# Antibody Fv variants against a DUF3240 domain-containing protein

The target was a DUF3240 domain-containing protein: MKLLIITAVSAFEKEIKSILRKAEVKVFSYQEVKGFRDNSEESVGSNWFAGETNERESLLFYAFVKKENVDHVFSLVEKFNNGQETLSKVHLVVMDIERSI

The starting Fv, numbered sequentially along each chain: VH: EVQLVESGGGLVQPGGSLRLSCAASGFTISDYYMNWVRQAPGKGLEWVGQINSFEDVITTHYAESVKGRFTISRDDSKNSLYLQMNSLKTEDTAVYYCARADDNYGYAFDYWGQGTTVTVSS VL: DIVMTQTPLSLSVTPGQPASISCKSSQSLGGYLGNNYLNWVLQKPGQSPQRLIYEASNRFSGVPDRFSGSGSGTDFTLKISRVEAEDVGVYYCMQSYTRPTFGQGTKLEIK

Backbone model:
Amino acid sequence: MKLLIITAVSAFEKEIKSILRKAEVKVFSYQEVKGFRDNSEESVGSNWFAGETNERESLLFYAFVKKENVDHVFSLVEKFNNGQETLSKVHLVVMDIERSI
Amino acid sequence: EVQLVESGGGLVQPGGSLRLSCAASGFTISDYYMNWVRQAPGKGLEWVGQINSFEDVITTHYAESVKGRFTISRDDSKNSLYLQMNSLKTEDTAVYYCARADDNYGYAFDYWGQGTTVTVSS
Amino acid sequence: DIVMTQTPLSLSVTPGQPASISCKSSQSLGGYLGNNYLNWVLQKPGQSPQRLIYEASNRFSGVPDRFSGSGSGTDFTLKISRVEAEDVGVYYCMQSYTRPTFGQGTKLEIK
Repeated sequence: MKLLIITAVSAFEKEIKSILRKAEVKVFSYQEVKGFRDNSEESVGSNWFAGETNERESLLFYAFVKKENVDHVFSLVEKFNNGQETLSKVHLVVMDIERSI
Repeated sequence: EVQLVESGGGLVQPGGSLRLSCAASGFTISDYYMNWVRQAPGKGLEWVGQINSFEDVITTHYAESVKGRFTISRDDSKNSLYLQMNSLKTEDTAVYYCARADDNYGYAFDYWGQGTTVTVSS
Repeated sequence: DIVMTQTPLSLSVTPGQPASISCKSSQSLGGYLGNNYLNWVLQKPGQSPQRLIYEASNRFSGVPDRFSGSGSGTDFTLKISRVEAEDVGVYYCMQSYTRPTFGQGTKLEIK
């Protein structure tokens, strides 16, 4: 068993759920979080600085998954991320579990 | 057996519209990444667009040369893929193929139809 | 979009001799899992395209073992160890890493 952690902007909620279903990850939890990214760029001659605290409505997903399902999730997330025209990406981390019940 | 059969090609004037169909058999079309690919006379292959879905989420992507003019859709009850082509140009003259991609094969196109010919001329 | 460049654009090969086709991508096709999203497609004369190789080096079922793919990152090669008459056609590389794009094609002929 592995711990799967996914973060993304809230706009990707349905896509992440679909990826998890296709990878046969049938049980997962998620919660609303604030995502922060410093993507400030100075704009000469504009009213810049409105974005210095770049907080976004984001989601944190987590699931306990079998090792064989992890690679499928990575592959599907990769396809999604590579198909995006924006810089927003789904982020994925897999962790070993020392103990669980 | 897996089969893909395109239809709906023909002769159309510039600025016109045409709707292509791709009938799928031997698999459920909504389980796969479905693509349209075209080949102009004497030229190579050019990807046109892709549709996929996982249940209630539908995602489409288009080549820049057709974006805003072409729309991919599908009808799951008929197991069919469609390409609606609007504002057609002479450059859109080609044989149009539908192709299936599977995530288990790195999204390679594992099955192709026989193609349907679209001619855009005055 | 990722640009795919094939060389040569044309090959003329004596039957029984080897053939080699190069495909280079404008950016890496290496995936998160160490796989490469590079595929090979054959279009025989008068036919629709057909599958050959997926993920750089894996043959689809029914593809003769004289076809082999290799490479990683941006540089890929398709080899035919002993060309047969039935191998005539146009060979395309295609990347499936992002929105798919094809190489220009390599026309294989028998001389």

All structures and binding outcomes here were computed, and none was checked by experiment.

## Heavy-chain loops and light-chain CDR-L1

Introducing heavy-chain Y107F raised predicted binding. In CDR-H3, Tyr107 had rested against target Lys79 and hydrogen-bonded to the backbone of target Ser75. Phenylalanine kept the packing without that bond, while light-chain Thr98 gained a backbone hydrogen bond to Lys79. The ring seemed to be the useful part, and this candidate became the parent for subsequent changes.

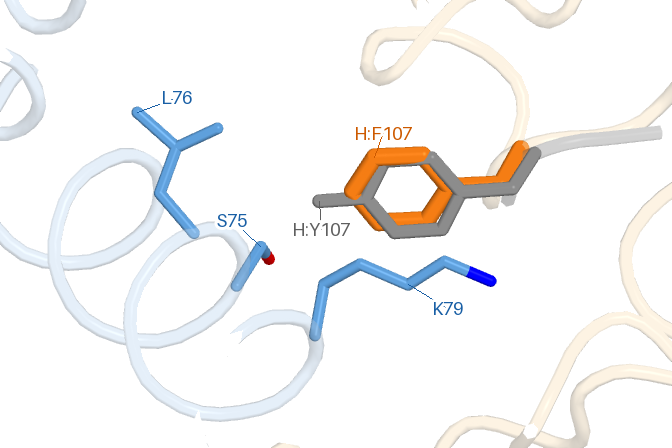
Heavy-chain Y107F, with the old side chain gray, the new one orange, and target Ser75, Leu76 and Lys79 blue. Throughout, dashed lines are the polar contacts of just the one model drawn; the text follows the consensus of the predictions, so the two can differ.

The predicted effect of light-chain Y32K on binding was unfavorable. In CDR-L1, Tyr32 had lain against target Phe74 and Glu78 and hydrogen-bonded to target Asn81. Lysine retained the Phe74 contact and a backbone bond to Glu78 but lost the rest. New packing between heavy-chain Phe107 and target Leu76 apparently did not compensate.

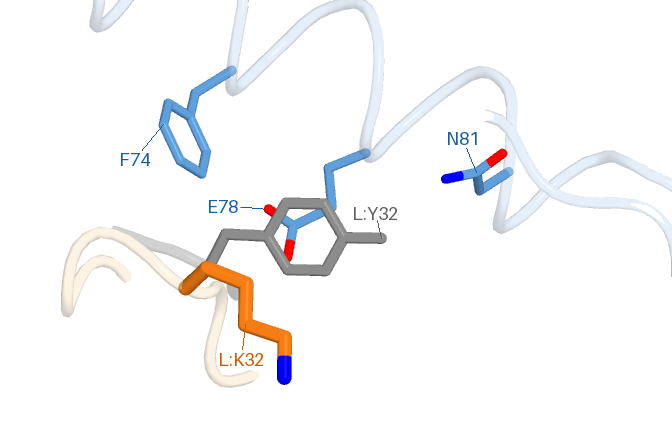
Light-chain Y32K beside target Phe74, Glu78 and Asn81.

Next came heavy-chain F54Y, which left modelled binding about the same. In CDR-H2, Phe54 had touched target Ser18, Ile19, Lys22 and Leu76. Tyrosine traded the hydrophobic Ile19 and Leu76 for target Arg21 and lost a backbone bond to Ser18. The more polar ring may have preferred a more exposed position, and the parent kept phenylalanine.

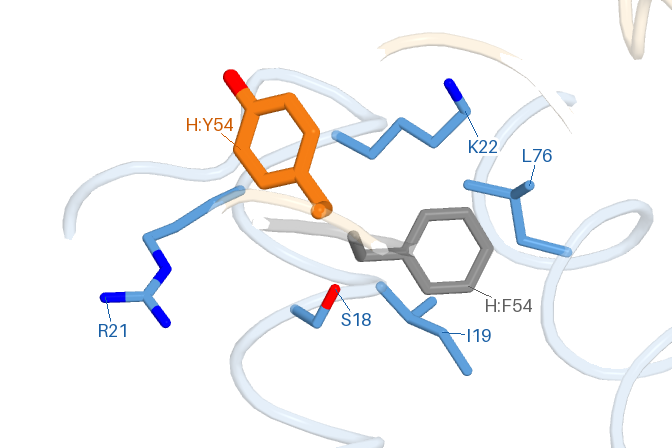
Heavy-chain F54Y among target Ser18, Ile19, Arg21, Lys22 and Leu76.

With light-chain Y32H, the complex was predicted to form less readily. Histidine preserved the backbone bond to target Glu78, but neither the packing against Phe74 and Glu78 nor the bond to Asn81. Its smaller, more polar ring appeared to be a poor substitute on this stretch of target helix.

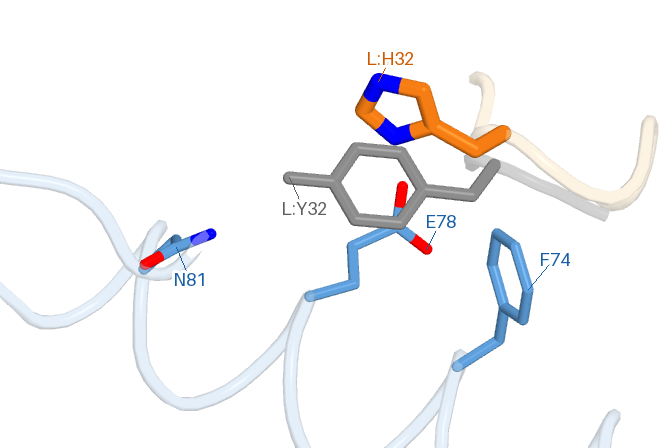
Light-chain Y32H beside target Phe74, Glu78 and Asn81.

Light-chain Y32K/S96T weakened predicted binding. Lys32 held only the backbone bond to target Glu78, and heavy-chain Phe107 again reached target Leu76. In CDR-L3, Thr96 made the same backbone bond to target Lys79 as serine had. Since Y32K had already fared worse alone, it was the likelier cause.

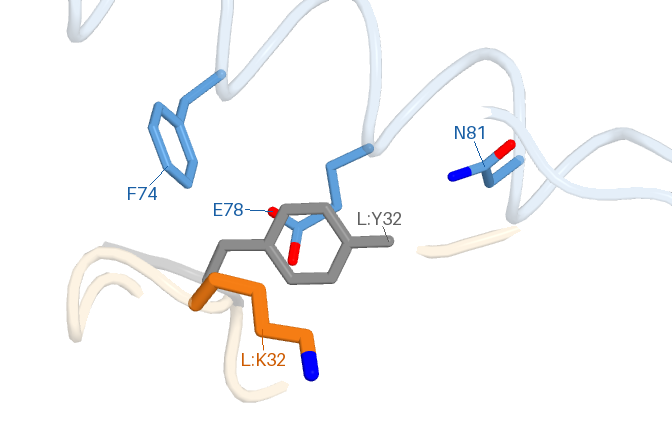
Light-chain Y32K, from the paired change, near target Phe74, Glu78 and Asn81.

Introducing light-chain L33F sharply lowered expected binding. Leu33 had fitted against target Asp71 and Phe74, whereas the candidate could not be placed reliably on the target. A rigid aromatic ring may have been too bulky for that space, although there were no dependable new contacts to confirm it.

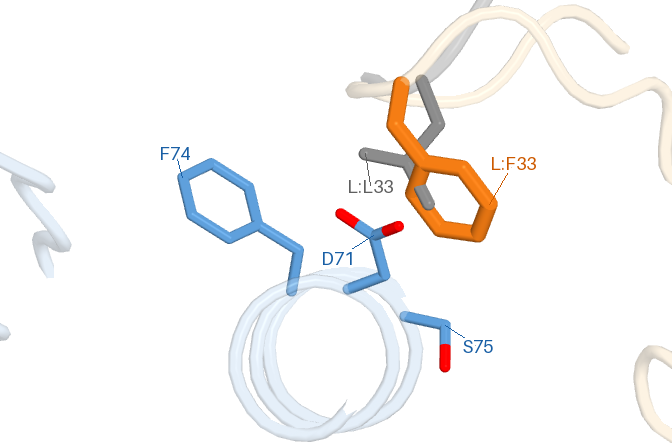
Light-chain L33F near target Asp71, Phe74 and Ser75.

## CDR-H2 and CDR-L1 along the target helices

For heavy-chain Q50K, the computed effect on binding was unfavorable. Gln50 in CDR-H2 had only grazed target Lys79. Its replacement put a positive charge close to that lysine, making repulsion the most plausible explanation, and the change was dropped.

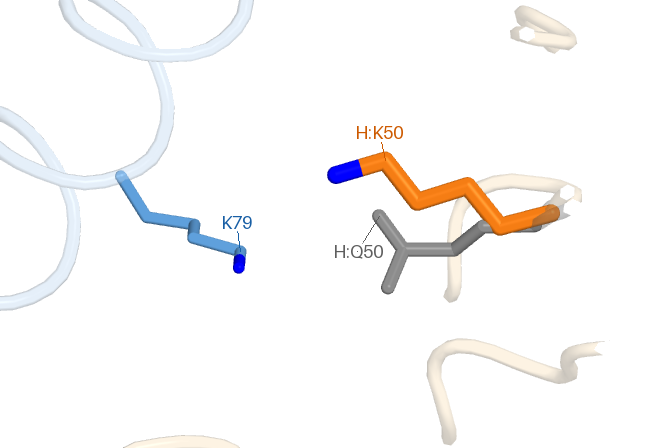
Heavy-chain Q50K next to target Lys79.

The next candidate carried light-chain Y32P, and predicted binding was greatly diminished. No trustworthy bound arrangement emerged. Proline removed the side chain that had met target Phe74, Glu78 and Asn81. It also lacks an amide hydrogen and restricts the backbone, so it may have disrupted the loop and its backbone bond to Glu78.

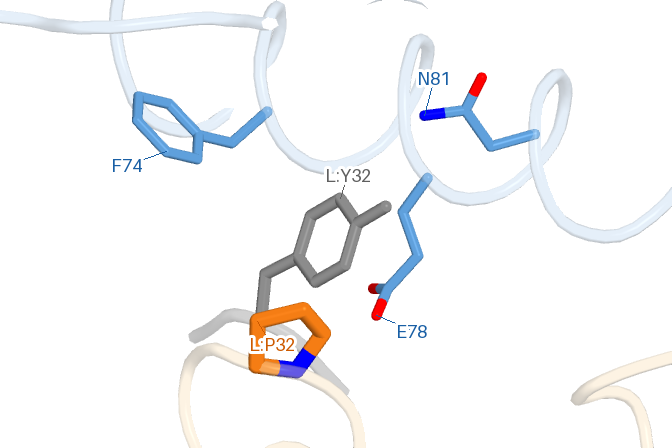
Light-chain Y32P laid onto the parent's pose, with target Phe74, Glu78 and Asn81.

With heavy-chain S53P, the complex was expected to form more readily. Ser53 in CDR-H2 had made no lasting target contact, but proline packed against target Lys22 and perhaps steadied the loop. Elsewhere, heavy-chain Tyr33 shifted from target Lys79 to Leu76, and heavy-chain Phe54 and Phe107 reached target Arg21 and Ser75, respectively. Although heavy-chain Glu55 lost its salt bridge to Arg21, this candidate became the parent.

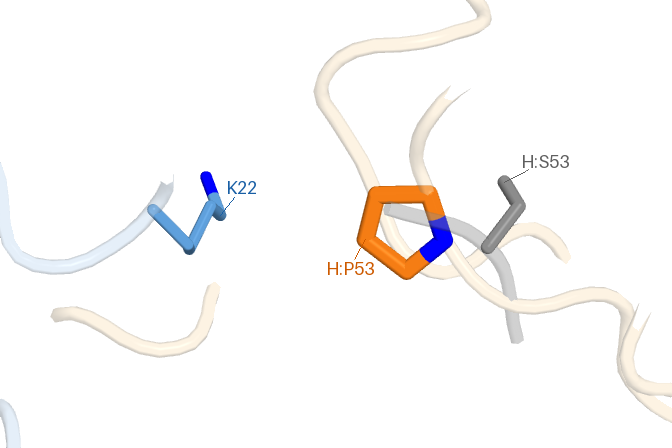
Heavy-chain S53P next to target Lys22.

Light-chain G31H severely weakened modelled binding. Gly31 in CDR-L1 had just brushed target Glu78, and the histidine candidate's placement was too uncertain to read contacts from. The position may have lacked room for a side chain, or needed a backbone shape that glycine adopts most easily.

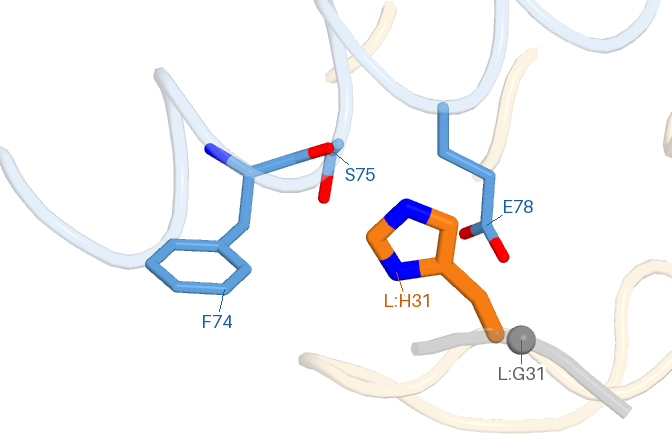
Light-chain G31H laid onto the parent's pose, with target Phe74, Ser75 and Glu78.

Introducing heavy-chain N52L raised predicted binding. Asn52 in CDR-H2 had no consistent target partner, and leucine made only glancing contact with target Phe80, so the benefit may have come through its neighbors. Heavy-chain Phe54 moved from target Arg21 and Lys22 to Glu15 and Ile19, the latter a natural partner for a hydrophobic ring. Heavy-chain Tyr33 gained contact with Lys22, while heavy-chain Asp103 lost its salt bridge to it. The change was carried forward.

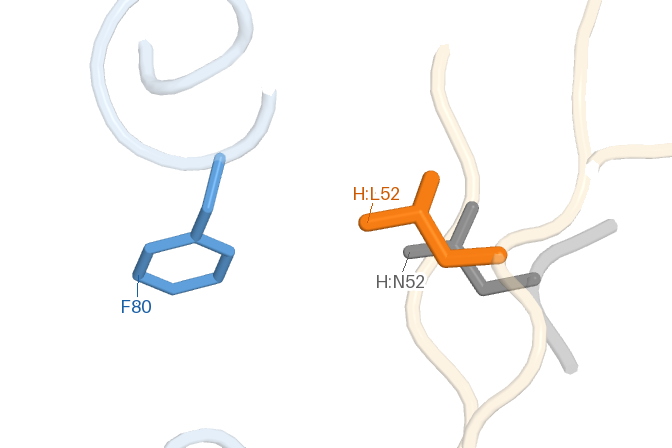
Heavy-chain N52L near target Phe80.

## CDR-L3, CDR-H1 and the surrounding loops

The predicted effect of light-chain S96T/R99L on binding was roughly neutral. Thr96 kept the backbone bond to target Lys79. Leu99 still touched target Gly83, but lost arginine's hydrogen bond there and its packing and salt bridge with target Glu85. Meanwhile, target Lys22 switched its salt bridge from heavy-chain Asp102 to Asp103 and lost contact with heavy-chain Tyr33. Arg99's charge pairing looked dispensable in this combination, and the parent stayed unchanged.

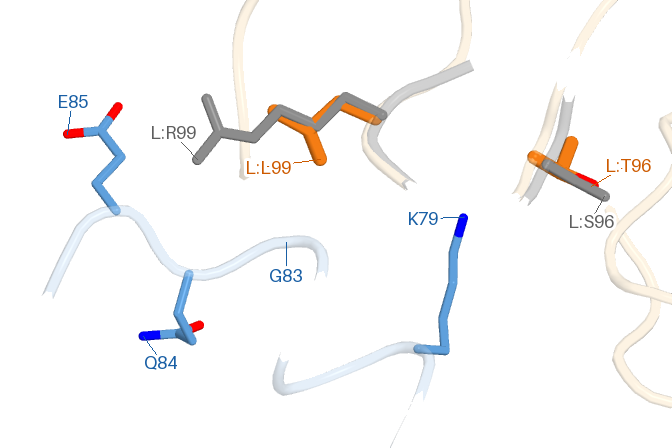
Light-chain S96T/R99L with target Lys79, Gly83, Gln84 and Glu85.

Heavy-chain Y33I came next, and it diminished expected binding. In CDR-H1, Tyr33 had spanned target Lys22, Leu76 and Lys79, while isoleucine reached only Lys79. Lys22 also lost its packing with heavy-chain Pro53 and its salt bridge with heavy-chain Asp102. A new hydrogen bond from heavy-chain His61 to target Gln84 apparently could not replace the broad ring's reach across the helices.

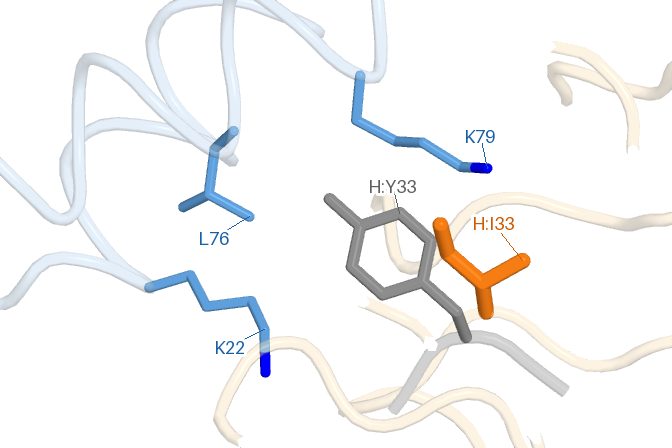
Heavy-chain Y33I among target Lys22, Leu76 and Lys79.

With light-chain Y32S, the complex was predicted to form about as readily, and the parent was retained. Serine kept the backbone bond to target Glu78 but gave up the packing against Phe74 and Glu78, and light-chain Tyr37 lost its hydrogen bond to Glu78. The ring therefore seemed nonessential here. Serine may have been easier to accommodate than lysine or histidine, but this parent also had no Tyr32 bond to target Asn81 left to lose.

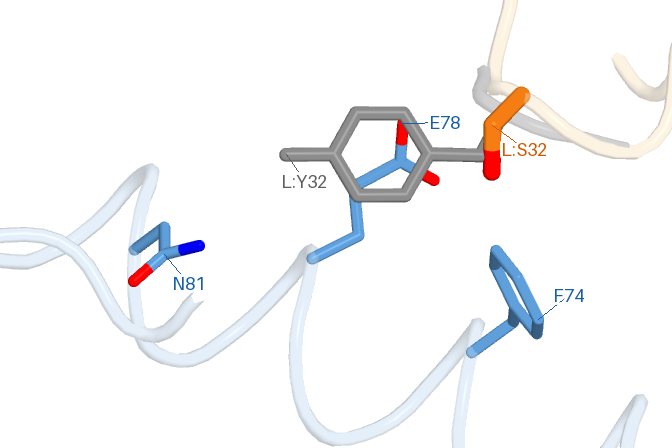
Light-chain Y32S beside target Phe74, Glu78 and Asn81.

Heavy-chain D56K/light-chain Y97A greatly weakened computed binding, leaving no reliable model of the complex. Asp56 in CDR-H2 had lightly touched target Lys14, so a lysine there may have been repelled. Tyr97 in CDR-L3 had made a backbone bond to target Asn82 and packed against it, using a surface that alanine largely lacks. Neither change was tried alone, so either or both could have been responsible.

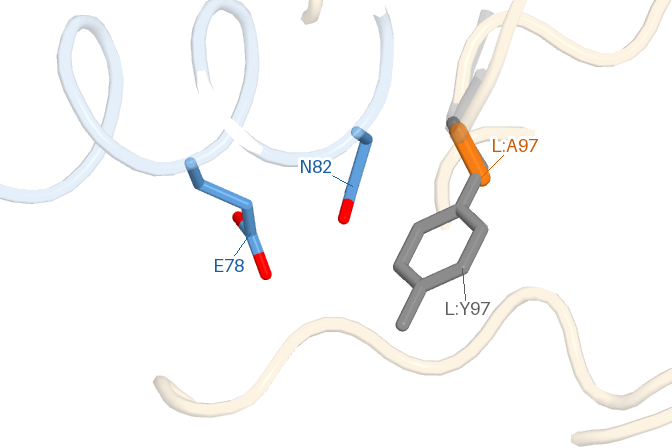
Light-chain Y97A laid onto the parent's pose, with target Glu78 and Asn82.

Introducing light-chain G30H left predicted binding essentially intact. Neither residue at this CDR-L1 position engaged the target steadily, although light-chain Tyr97 gained packing against target Glu78. Histidine presumably had more room here than at position 31. The change was not kept.

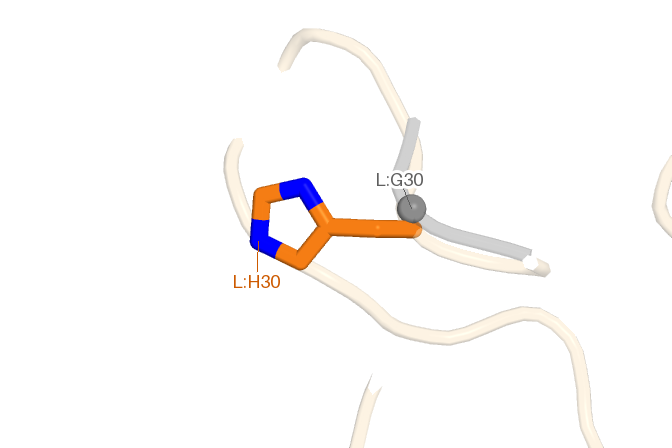
Light-chain G30H, with no target residue close enough to be drawn.

The modelled effect of light-chain T98S/P100E on binding was favorable. In CDR-L3, Ser98 preserved threonine's backbone bond to target Lys79 and its packing against target Asn82. Pro100 had scarcely reached Lys79, whereas Glu100 formed a salt bridge with it. That charge pairing was a plausible source of the gain, though no candidate separated the changes. Light-chain Arg99 lost its packing against target Gly83, and this candidate became the parent.

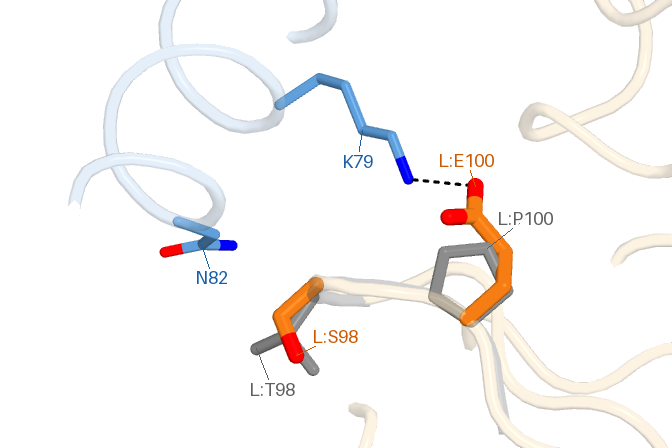
Light-chain T98S/P100E with target Lys79 and Asn82.

Light-chain L33V had no clear effect on predicted binding and was not adopted. Like leucine, valine sat against target Asp71 and Phe74, suggesting that a compact aliphatic group sufficed. Heavy-chain Asp103 regained its salt bridge to target Lys22, and light-chain Ser98 bonded to the backbone of target Asn82. In exchange, heavy-chain Tyr33 and Phe107 lost contact with target Lys79 and Ser75, respectively.

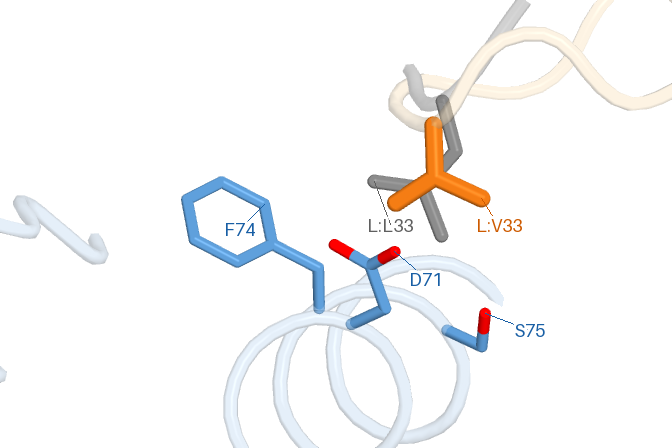
Light-chain L33V near target Asp71, Phe74 and Ser75.

## The whole interface

The best design combined heavy-chain N52L/S53P/Y107F with light-chain T98S/P100E. It ranked far above the start in the predictions, and its interface was modelled with confidence.

Its sequence was: VH: EVQLVESGGGLVQPGGSLRLSCAASGFTISDYYMNWVRQAPGKGLEWVGQILPFEDVITTHYAESVKGRFTISRDDSKNSLYLQMNSLKTEDTAVYYCARADDNYGFAFDYWGQGTTVTVSS VL: DIVMTQTPLSLSVTPGQPASISCKSSQSLGGYLGNNYLNWVLQKPGQSPQRLIYEASNRFSGVPDRFSGSGSGTDFTLKISRVEAEDVGVYYCMQSYSRETFGQGTKLEIK

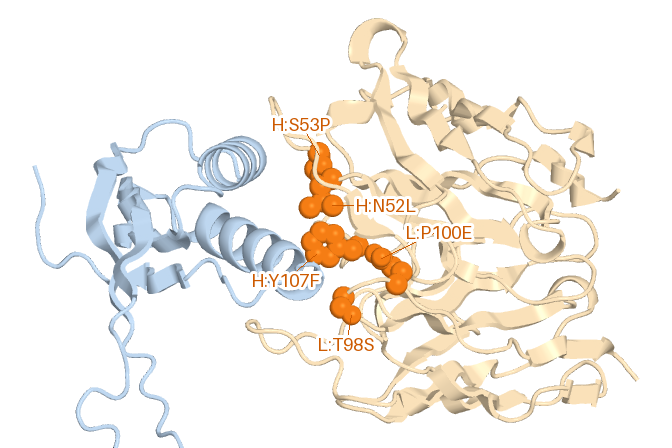
The final complex, with the target pale blue, the binder pale orange and side chains that differ from the start as orange spheres.

The predictions favored a binder that covered the target's helices with nonpolar side chains and met their lysines with acids. Heavy-chain Tyr33 and Phe107 supplied aromatic packing around target Leu76 and Lys79. In CDR-H2, hydrophobic Leu52, Pro53 and Phe54 suited the surface formed by target Ile19, Lys22 and Phe80. Light-chain Glu100 paired with target Lys79, while heavy-chain Asp102 and Glu55 paired with target Lys22 and Arg21, although none of these salt bridges was tested in isolation.

On the light chain, the predictions favored a modest aliphatic residue at position 33, glycine at 31, and tyrosine or serine at 32 with the backbone bond to target Glu78 preserved. Positions 30, 96 and 99 appeared more forgiving.

They disfavored a positive charge at heavy-chain position 50 beside target Lys79, isoleucine in place of heavy-chain Tyr33, and the heavy-chain D56K/light-chain Y97A combination. In CDR-L1, lysine and histidine at 32 lowered predicted binding, and the steepest losses came with proline at 32 or a bulky ring at 31 or 33.